# Side-chain recognition between an antibody Fv and a DUF4404 protein

The target was a DUF4404 family protein from Gammaproteobacteria.

Target sequence: MSKQRIRELLDELGQELGRSDVDDEALDLFKALDSDIREASEAEGASSGAADADDELMQRARELEARFASKHPNLELFLREIADTLGKLGI

Starting Fv, with heavy (HC) and light (LC) chains each numbered sequentially: VH: EVQLVESGGGLVQPGGSLRLSCAASGFDIRKFGMHWVRQAPGKGLEWVASIFSFVDRTSYADSVKGRFTISADTSKNTAYLQMNSLRAEDTAVYYCARFALTYDSSDSSDDYGRAYWGQGTLVTVSS VL: DIQMTQSPSSLSASVGDRVTITCRASQSISNYLAWYQQKPGKAPKLLIYSASSLASGVPSRFSGSRSGTDFTLTISSLQPEDFATYYCQQYKSSPYTFGQGTKVEIK

Modelled complex:
Amino acid sequence: MSKQRIRELLDELGQELGRSDVDDEALDLFKALDSDIREASEAEGASSGAADADDELMQRARELEARFASKHPNLELFLREIADTLGKLGI
Amino acid sequence: EVQLVESGGGLVQPGGSLRLSCAASGFDIRKFGMHWVRQAPGKGLEWVASIFSFVDRTSYADSVKGRFTISADTSKNTAYLQMNSLRAEDTAVYYCARFALTYDSSDSSDDYGRAYWGQGTLVTVSS
Amino acid sequence: DIQMTQSPSSLSASVGDRVTITCRASQSISNYLAWYQQKPGKAPKLLIYSASSLASGVPSRFSGSRSGTDFTLTISSLQPEDFATYYCQQYKSSPYTFGQGTKVEIK
């Protein structure tokens, strides 16, 4: 259920980004994060590296959230929910 | 200056194929959703397909799924609509568009107060 | 899928009249609602975005409003150049649906 929610949030954020004027660096960071989160959700495993991978992904989402905070409040909100959900998965 | 220019329309028989092009200038199509919208003669506007190149996602109206393919060549700043297995009901003017942006900063930026549409290209499917 | 129910389908009005056109979304679309004007043989022209924000270069006699899933385009004093067909569009999520259109004709 949380894996499905993450994919839904990424889809919604992709549409919001497609109607937002953001810089190229932010777009590239999102593209990489989107791909990595989707791959991690498909790996299906708790492994010795899984918690570290989830922490890294959560931190990258938090960094993008902060990047959008002053100018793109809708993007910030989606990224906050993604980071919160990734934190739950890492517990 | 932002422009969208469609091309590739024409007369085709049922079951035939056409490829439409949408050449964009003044912005990078990688960054925004790009859309095809059609209008049959005397009818309203119908969304056909969308592409979000930055995440490699496409979507289609049910009426065209499996027959039409939207794509983009971001190095040419051009979106495409490949139309296969054409039917009479596909007869329409086809517009490419970039829809309105979500955020309005109230500054003088033209992008936040604008949507961009081409002038359209006519596709006629007739025996 | 999000349905957009636009009404009326047509209306007749005189120059100077106040004109109101409505759209109802079948589910929440937040403020992702646009109003377009279209004249024969031309591409649609954006009038209102984000439900209530006036597009660049559009006269202030045009306004948009939202109450929940109900959206309204108002022309406060109709001008000769306003005789056209008007469409609402939700652009929240695919399928990016349009209303059926409202043709505004001279009385």
């Amino acid at each position: 259920m949380s894996k499905q929610r993450i994919r839904e949030l990424l889809d919604e954020l992709g549409q919001e980004l497609g109607r937002s004027d953001v810089d190229d660096e932010a777009l590239d960071l999102f593209k990489a994060l989107d791909s990595d989160i989707r791959e991690a959700s498909e790996a299906e495993g708790a492994s010795s590296g899984a918690a570290d991978a989830d922490d890294e992904l959560m931190q990258r989402a938090r960094e993008l959230e902060a990047r959008f905070a002053s100018k793109h409040p809708n993007l910030e909100l989606f990224l906050r929910e993604i980071a919160d959900t990734l934190g739950k998965l890492g517990i | 200056e932002v422009q969208l220019v469609e091309s590739g329309g024409g007369l085709v028989q049922p079951g035939g194929s056409l490829r439409l092009s949408c050449a964009a200038s003044g912005f990078d199509i990688r960054k925004f959703g790009m859309h095809w919208v059609r209008q049959a003669p005397g009818k309203g506007l119908e969304w056909v397909a969308s592409i979000f190149s930055f995440v490699d996602r496409t979507s289609y109206a049910d009426s065209v799924k499996g027959r039409f393919t939207i794509s983009a060549d971001t190095s040419k700043n051009t979106a495409y609509l490949q139309m296969n297995s054409l039917r009479a009901e596909d007869t329409a003017v086809y517009y490419c568009a970039r829809f309105a942006l979500t955020y309005d900063s109230s500054d003088s930026s033209d992008d936040y107060g604008r949507a961009y549409w081409g002038q359209g290209t006519l596709v006629t499917v007739s025996s | 899928d999000i349905q957009m129910t636009q009404s009326p389908s047509s209306l007749s009005a005189s120059v100077g009249d106040r004109v109101t056109i409505t759209c109802r979304a079948s589910q929440s679309i937040s403020n992702y609602l646009a109003w377009y004007q279209q004249k024969p043989g031309k591409a649609p022209k954006l009038l209102i975005y984000s439900a209530s924000s006036l597009a660049s270069g559009v006269p202030s006699r045009f306004s948009g409003s939202r109450s929940g899933t109900d959206f309204t385009l108002t022309i406060s004093s109709l001008q000769p150049e306003d005789f056209a067909t008007y469409y609402c569009q939700q652009y929240k999520s695919s399928p990016y649906t349009f209303g059926q259109g409202t043709k505004v004709e001279i009385k």

All structures and outcomes below are a model's predictions, plausible but never verified by measurement.

## 1. LC Ser93

The first variant carried leucine in place of LC Ser93, a CDR-L3 residue that only grazed target Gln15. The substitution was a predicted gain for binding, and this variant became the incumbent, the best design so far. Leucine packed against target Glu12, probably because its longer hydrocarbon side chain reached helical surface that serine could not. HC Arg57 lost a salt bridge to target Asp11.

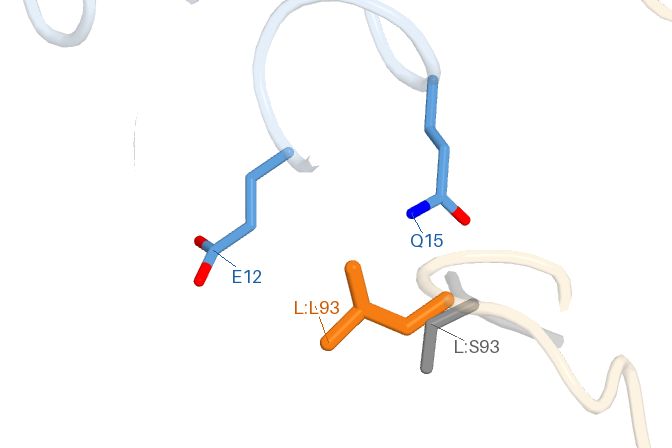
Leucine (orange) in place of LC Ser93 (gray), with target Glu12 and Gln15 (blue). These views use one predicted model apiece and draw its polar contacts as dashes; the text counts only contacts that most of the models share.

## 2. LC Lys92

Arginine was put in place of LC Lys92, whose backbone hydrogen-bonded to target Arg19 from CDR-L3. Bearing this substitution, the Fv bound with about the same predicted strength, and the incumbent stayed. Arginine kept the backbone bond and formed a salt bridge with target Glu12, while HC Arg57 regained target Asp11. Exposed ion pairs often barely repay the cost of shedding water, which may explain the result.

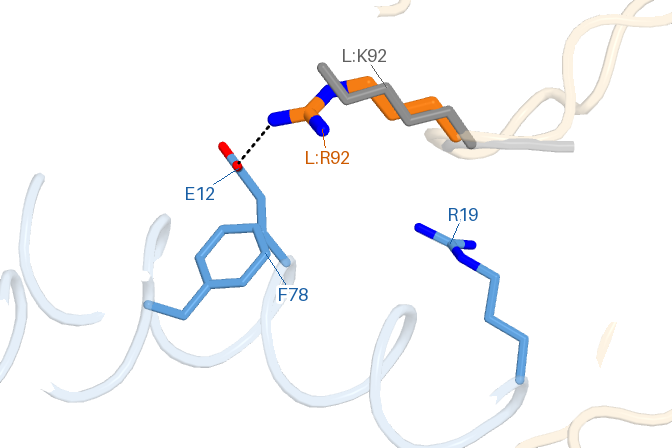
Arginine in place of LC Lys92, with target Glu12, Arg19 and Phe78.

## 3. HC Tyr103

Histidine stood in place of HC Tyr103, a CDR-H3 residue without persistent target contacts. All told, the variant's computed binding was scarcely different, and it was not adopted. Histidine found no lasting partner either, suggesting that neither ring contributed much.

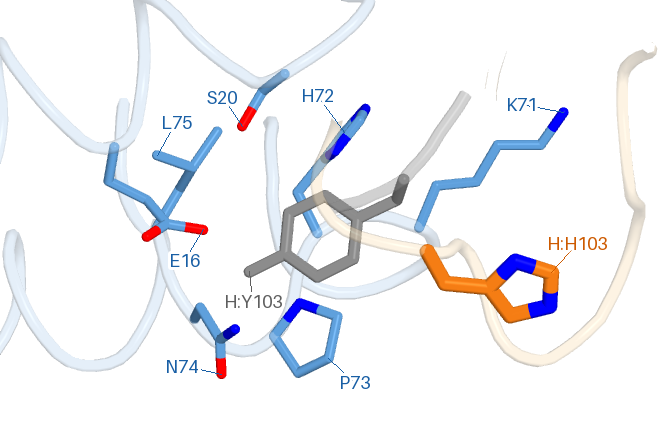
Histidine in place of HC Tyr103, near target Glu16, Ser20 and Lys71 to Leu75.

## 4. HC Thr102

Tyrosine was introduced in place of HC Thr102 in CDR-H3. The threonine hydrogen-bonded to and lay against target Glu16, and its backbone paired with that of target Arg19. By the model's account, this was a severe loss for binding, and the incumbent remained. No reliable complex emerged. The aromatic ring was probably too large for a position so close to the target's main chain.

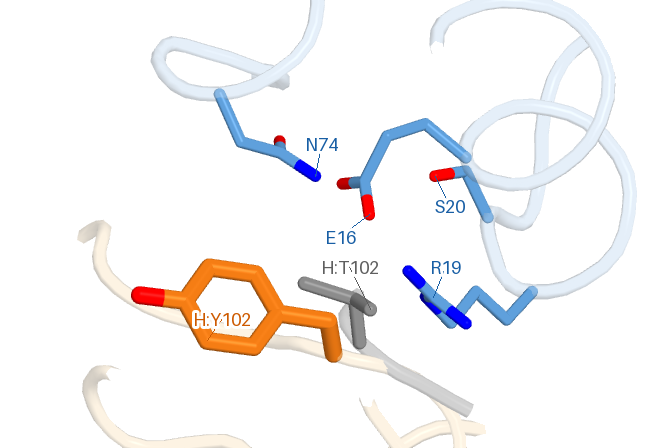
Tyrosine in place of HC Thr102, with target Glu16, Arg19, Ser20 and Asn74.

## 5. HC Thr102 and LC Lys92

This variant combined proline in place of HC Thr102 with tyrosine in place of LC Lys92. Both original residues bonded to target Arg19 through their backbones, and the threonine also held Glu16. With these substitutions, the Fv was predicted to bind far less strongly, and both were dropped. Its placement on the target was uncertain. Proline lacks both a hydroxyl and an amide hydrogen, making it a plausible cause, but the tyrosine's share could not be separated.

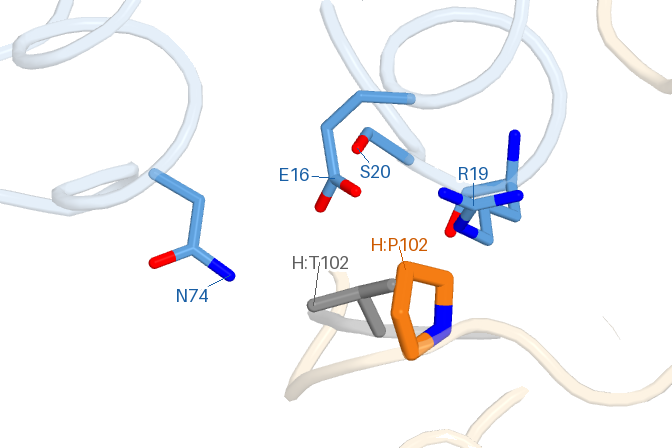
Proline in place of HC Thr102, overlaid on the earlier design's pose, with target Glu16, Arg19, Ser20 and Asn74.

## 6. LC Tyr91

Tryptophan was tried in place of LC Tyr91, which rested against target Arg19 and hydrogen-bonded to it through the CDR-L3 backbone. Overall, modelled binding was much weaker, and tyrosine was retained. Tryptophan preserved both contacts, but HC Lys31 lost its salt bridge to target Asp21 and LC Ser94 its backbone bond to target Gln15. The larger ring may have shifted the Fv enough to disturb these distant pairings.

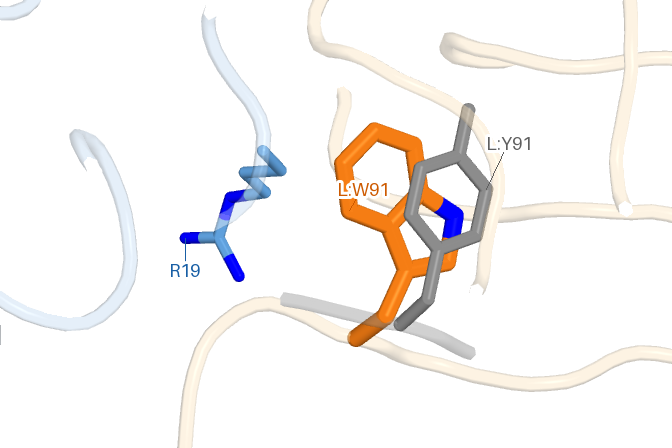
Tryptophan in place of LC Tyr91, with target Arg19.

## 7. LC Tyr91

Proline was next put in place of the same tyrosine beside target Arg19. The prediction was a heavy loss for binding, leaving the incumbent unchanged. The model gave no dependable arrangement of the partners. Proline removed the aromatic face and may have distorted the loop. Together with the tryptophan result, this suggested a close fit for tyrosine.

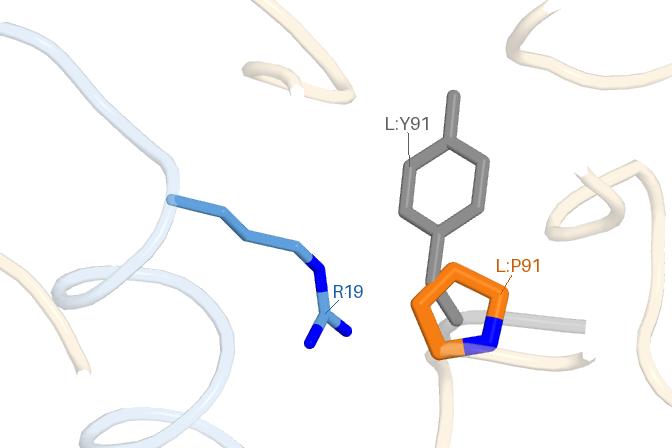
Proline in place of LC Tyr91, with target Arg19.

## 8. HC Leu101

Proline was installed in place of HC Leu101, which leaned on target Arg19 from CDR-H3. Carrying this substitution, the Fv was expected to bind far more weakly, and leucine was kept. The binding geometry could not be established. Proline probably covered less of the arginine and constrained the backbone next to HC Thr102.

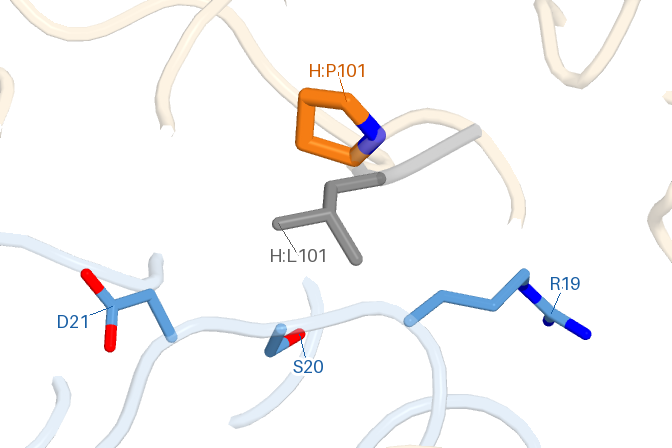
Proline in place of HC Leu101, with target Arg19, Ser20 and Asp21.

## 9. HC Lys31

Arginine stood in place of HC Lys31 in CDR-H1. The lysine formed a salt bridge with target Asp21, hydrogen-bonded to the Val22 backbone and touched Leu27. On balance, predicted binding was much weaker, and the variant was set aside. Arginine kept the Val22 and Leu27 contacts but not the salt bridge, and neighboring HC Arg30 lost its own to target Asp28. The broad guanidinium group apparently fitted this acidic stretch less well than lysine's compact tip.

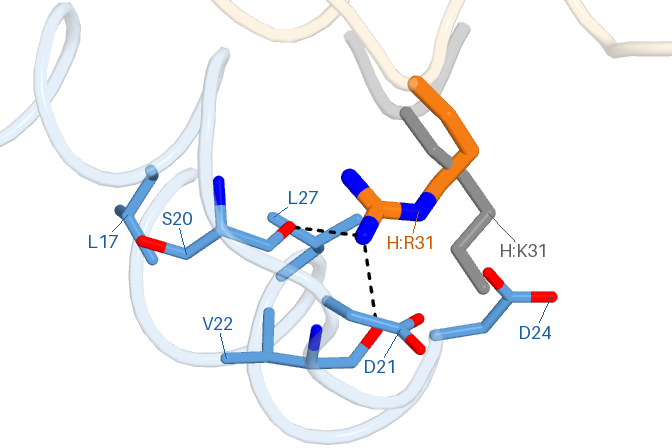
Arginine in place of HC Lys31, with target Leu17, Ser20, Asp21, Val22, Asp24 and Leu27.

## 10. HC Gly33 and HC Ser105

Alanine in place of HC Gly33 was paired with threonine in place of HC Ser105. The CDR-H1 glycine made a main-chain hydrogen bond with target Gly18, and the CDR-H3 serine touched target His72. As modelled, the pair was a gain for binding and gave a new incumbent. Alanine kept the bond and added packing on Gly18, whereas threonine only brushed target Ser70 and Lys71. A methyl group could fill the space over a helical glycine, but neither substitution was tested alone.

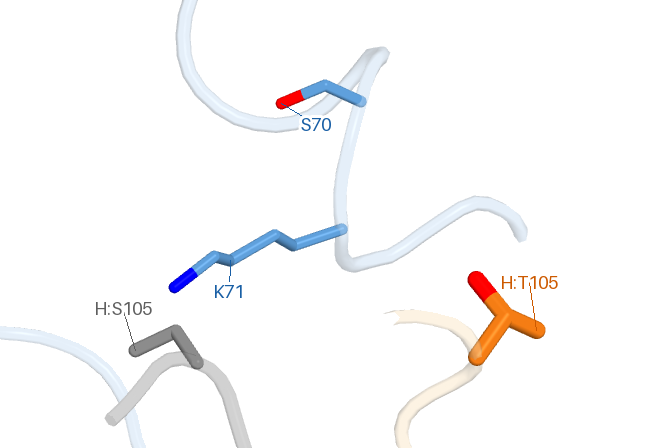
Threonine in place of HC Ser105, with the earlier binder overlaid on the new pose, near target Ser70 and Lys71.

## 11. HC Arg57 and LC Lys92

Threonine in place of HC Arg57 accompanied isoleucine in place of LC Lys92. The CDR-H2 arginine formed a salt bridge with target Asp34 and lay against the like-charged Arg38, while the lysine's backbone held target Arg19. So substituted, the Fv had far weaker predicted binding, and the incumbent stood. No trustworthy complex was obtained. Losing the Asp34 pairing or placing a branched residue in CDR-L3 could each have been responsible.

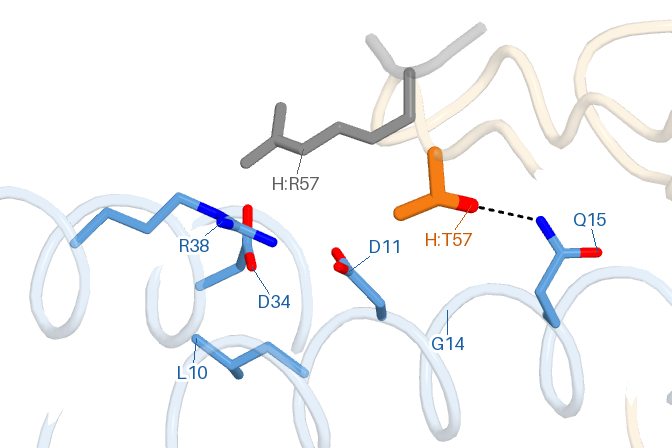
Threonine in place of HC Arg57, with target Leu10, Asp11, Gly14, Gln15, Asp34 and Arg38.

## 12. LC Tyr32

Phenylalanine was put in place of LC Tyr32 in CDR-L1. The tyrosine hydrogen-bonded to target Glu16 and Asn74 and packed against Glu16 and Arg19. All told, the variant bound more weakly in the model and was not kept. Only the Arg19 packing survived. Since the residues differ by just a hydroxyl, that group probably anchored the ring to its polar partners.

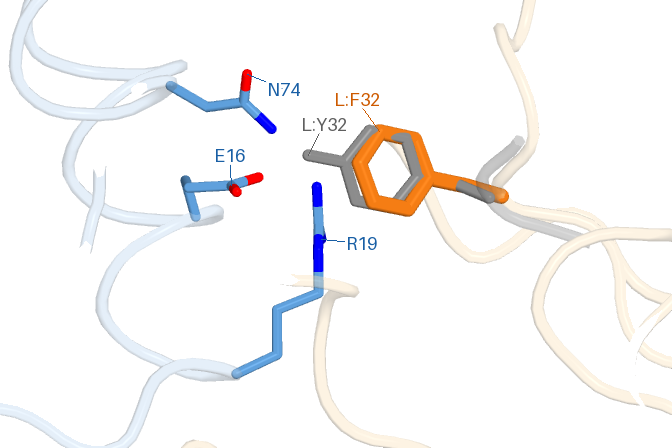
Phenylalanine in place of LC Tyr32, with target Glu16, Arg19 and Asn74.

## 13. HC Val55

Leucine was introduced in place of HC Val55, which touched target Phe30 from CDR-H2. The substitution was a computed gain for binding, and the variant became the incumbent. Leucine contacted both Phe30 and target Lys31, its extra reach probably burying more nonpolar surface along that helix.

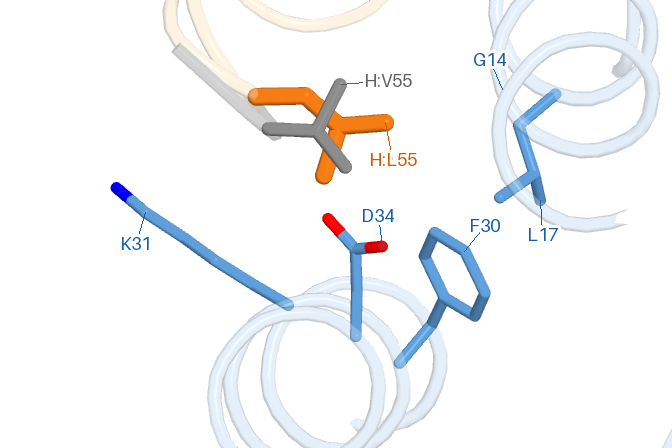
Leucine in place of HC Val55, with target Gly14, Leu17, Phe30, Lys31 and Asp34.

## 14. HC Lys31 and HC Phe54

Arginine in place of HC Lys31 was combined with tryptophan in place of HC Phe54. The lysine now paired with target Asp24, besides contacting Val22 and Leu27. The CDR-H2 phenylalanine packed on target Leu27 and Asp28, and its backbone bonded to target Lys31. Bearing both substitutions, the Fv was predicted to bind much less strongly, and neither was retained. Its orientation was unresolved. Arginine alone had already been costly, so the effect of tryptophan remained unknown.

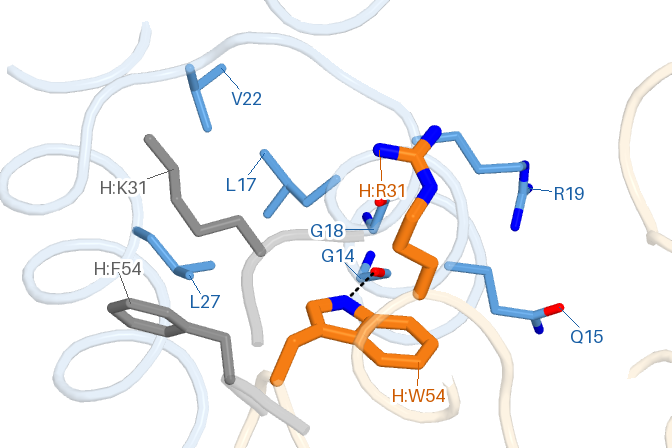
Tryptophan in place of HC Phe54 and arginine in place of HC Lys31, with target Gly14, Gln15, Leu17 to Arg19, Val22 and Leu27.

## 15. HC Thr102

Serine stood in place of HC Thr102, the partner of target Glu16 and Arg19. Overall, predicted binding was essentially unchanged, and threonine stayed. Serine preserved both hydrogen bonds and gave up only the packing on Glu16. Set beside the tyrosine result, this suggested that small size and a well-placed hydroxyl mattered more than the methyl group.

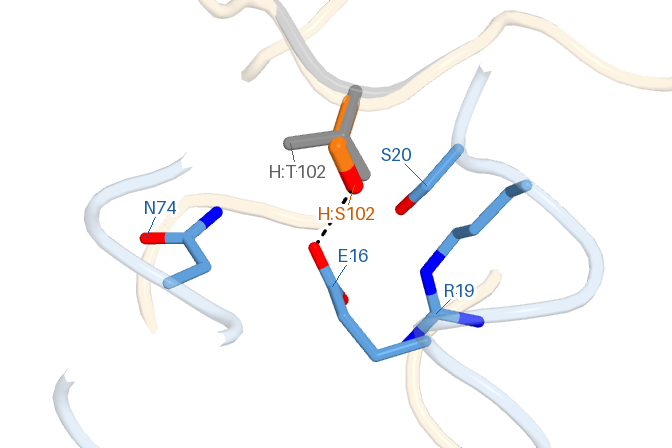
Serine in place of HC Thr102, with target Glu16, Arg19, Ser20 and Asn74.

## The resulting Fv

Variant 13 was the best overall, carrying LC Leu93 and HC Ala33, Thr105 and Leu55. Its interface was modelled with confidence, and its predicted binding far exceeded that of the starting Fv.

Final sequence: VH: EVQLVESGGGLVQPGGSLRLSCAASGFDIRKFAMHWVRQAPGKGLEWVASIFSFLDRTSYADSVKGRFTISADTSKNTAYLQMNSLRAEDTAVYYCARFALTYDTSDSSDDYGRAYWGQGTLVTVSS VL: DIQMTQSPSSLSASVGDRVTITCRASQSISNYLAWYQQKPGKAPKLLIYSASSLASGVPSRFSGSRSGTDFTLTISSLQPEDFATYYCQQYKLSPYTFGQGTKVEIK

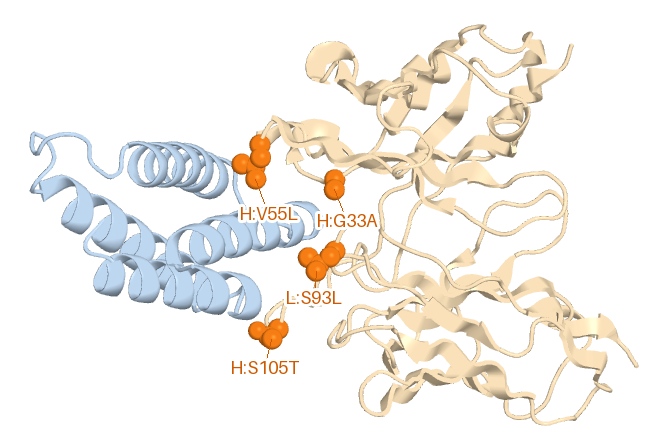
The final complex, with the target pale blue, the Fv pale orange and the side chains that differ from the start as orange spheres.

## What the predictions favored

The interface centered on target Glu16, Gly18 and Arg19. The predictions favored enclosing Arg19 with HC Leu101 and tyrosines at LC 32 and 91, supported by backbone hydrogen bonds. Glu16 was best served by hydroxyls, from LC Tyr32 and from threonine or serine at HC 102. Near target Asp21 and Asp24, lysine was preferred at HC 31. Alanine at HC 33 over Gly18 and arginine at HC 57 beside Asp34 also belonged to the favored design, although their separate contributions were untested.

Predicted gains came from modest additions of nonpolar bulk, most clearly leucine at LC 93 against target Glu12 and at HC 55 against target Phe30 and Lys31. An extra salt bridge from LC 92 offered no evident advantage. The predictions argued against larger side chains at HC 31, HC 102 and LC 91, against removing the LC Tyr32 hydroxyl, and against proline in the loops surrounding target Arg19.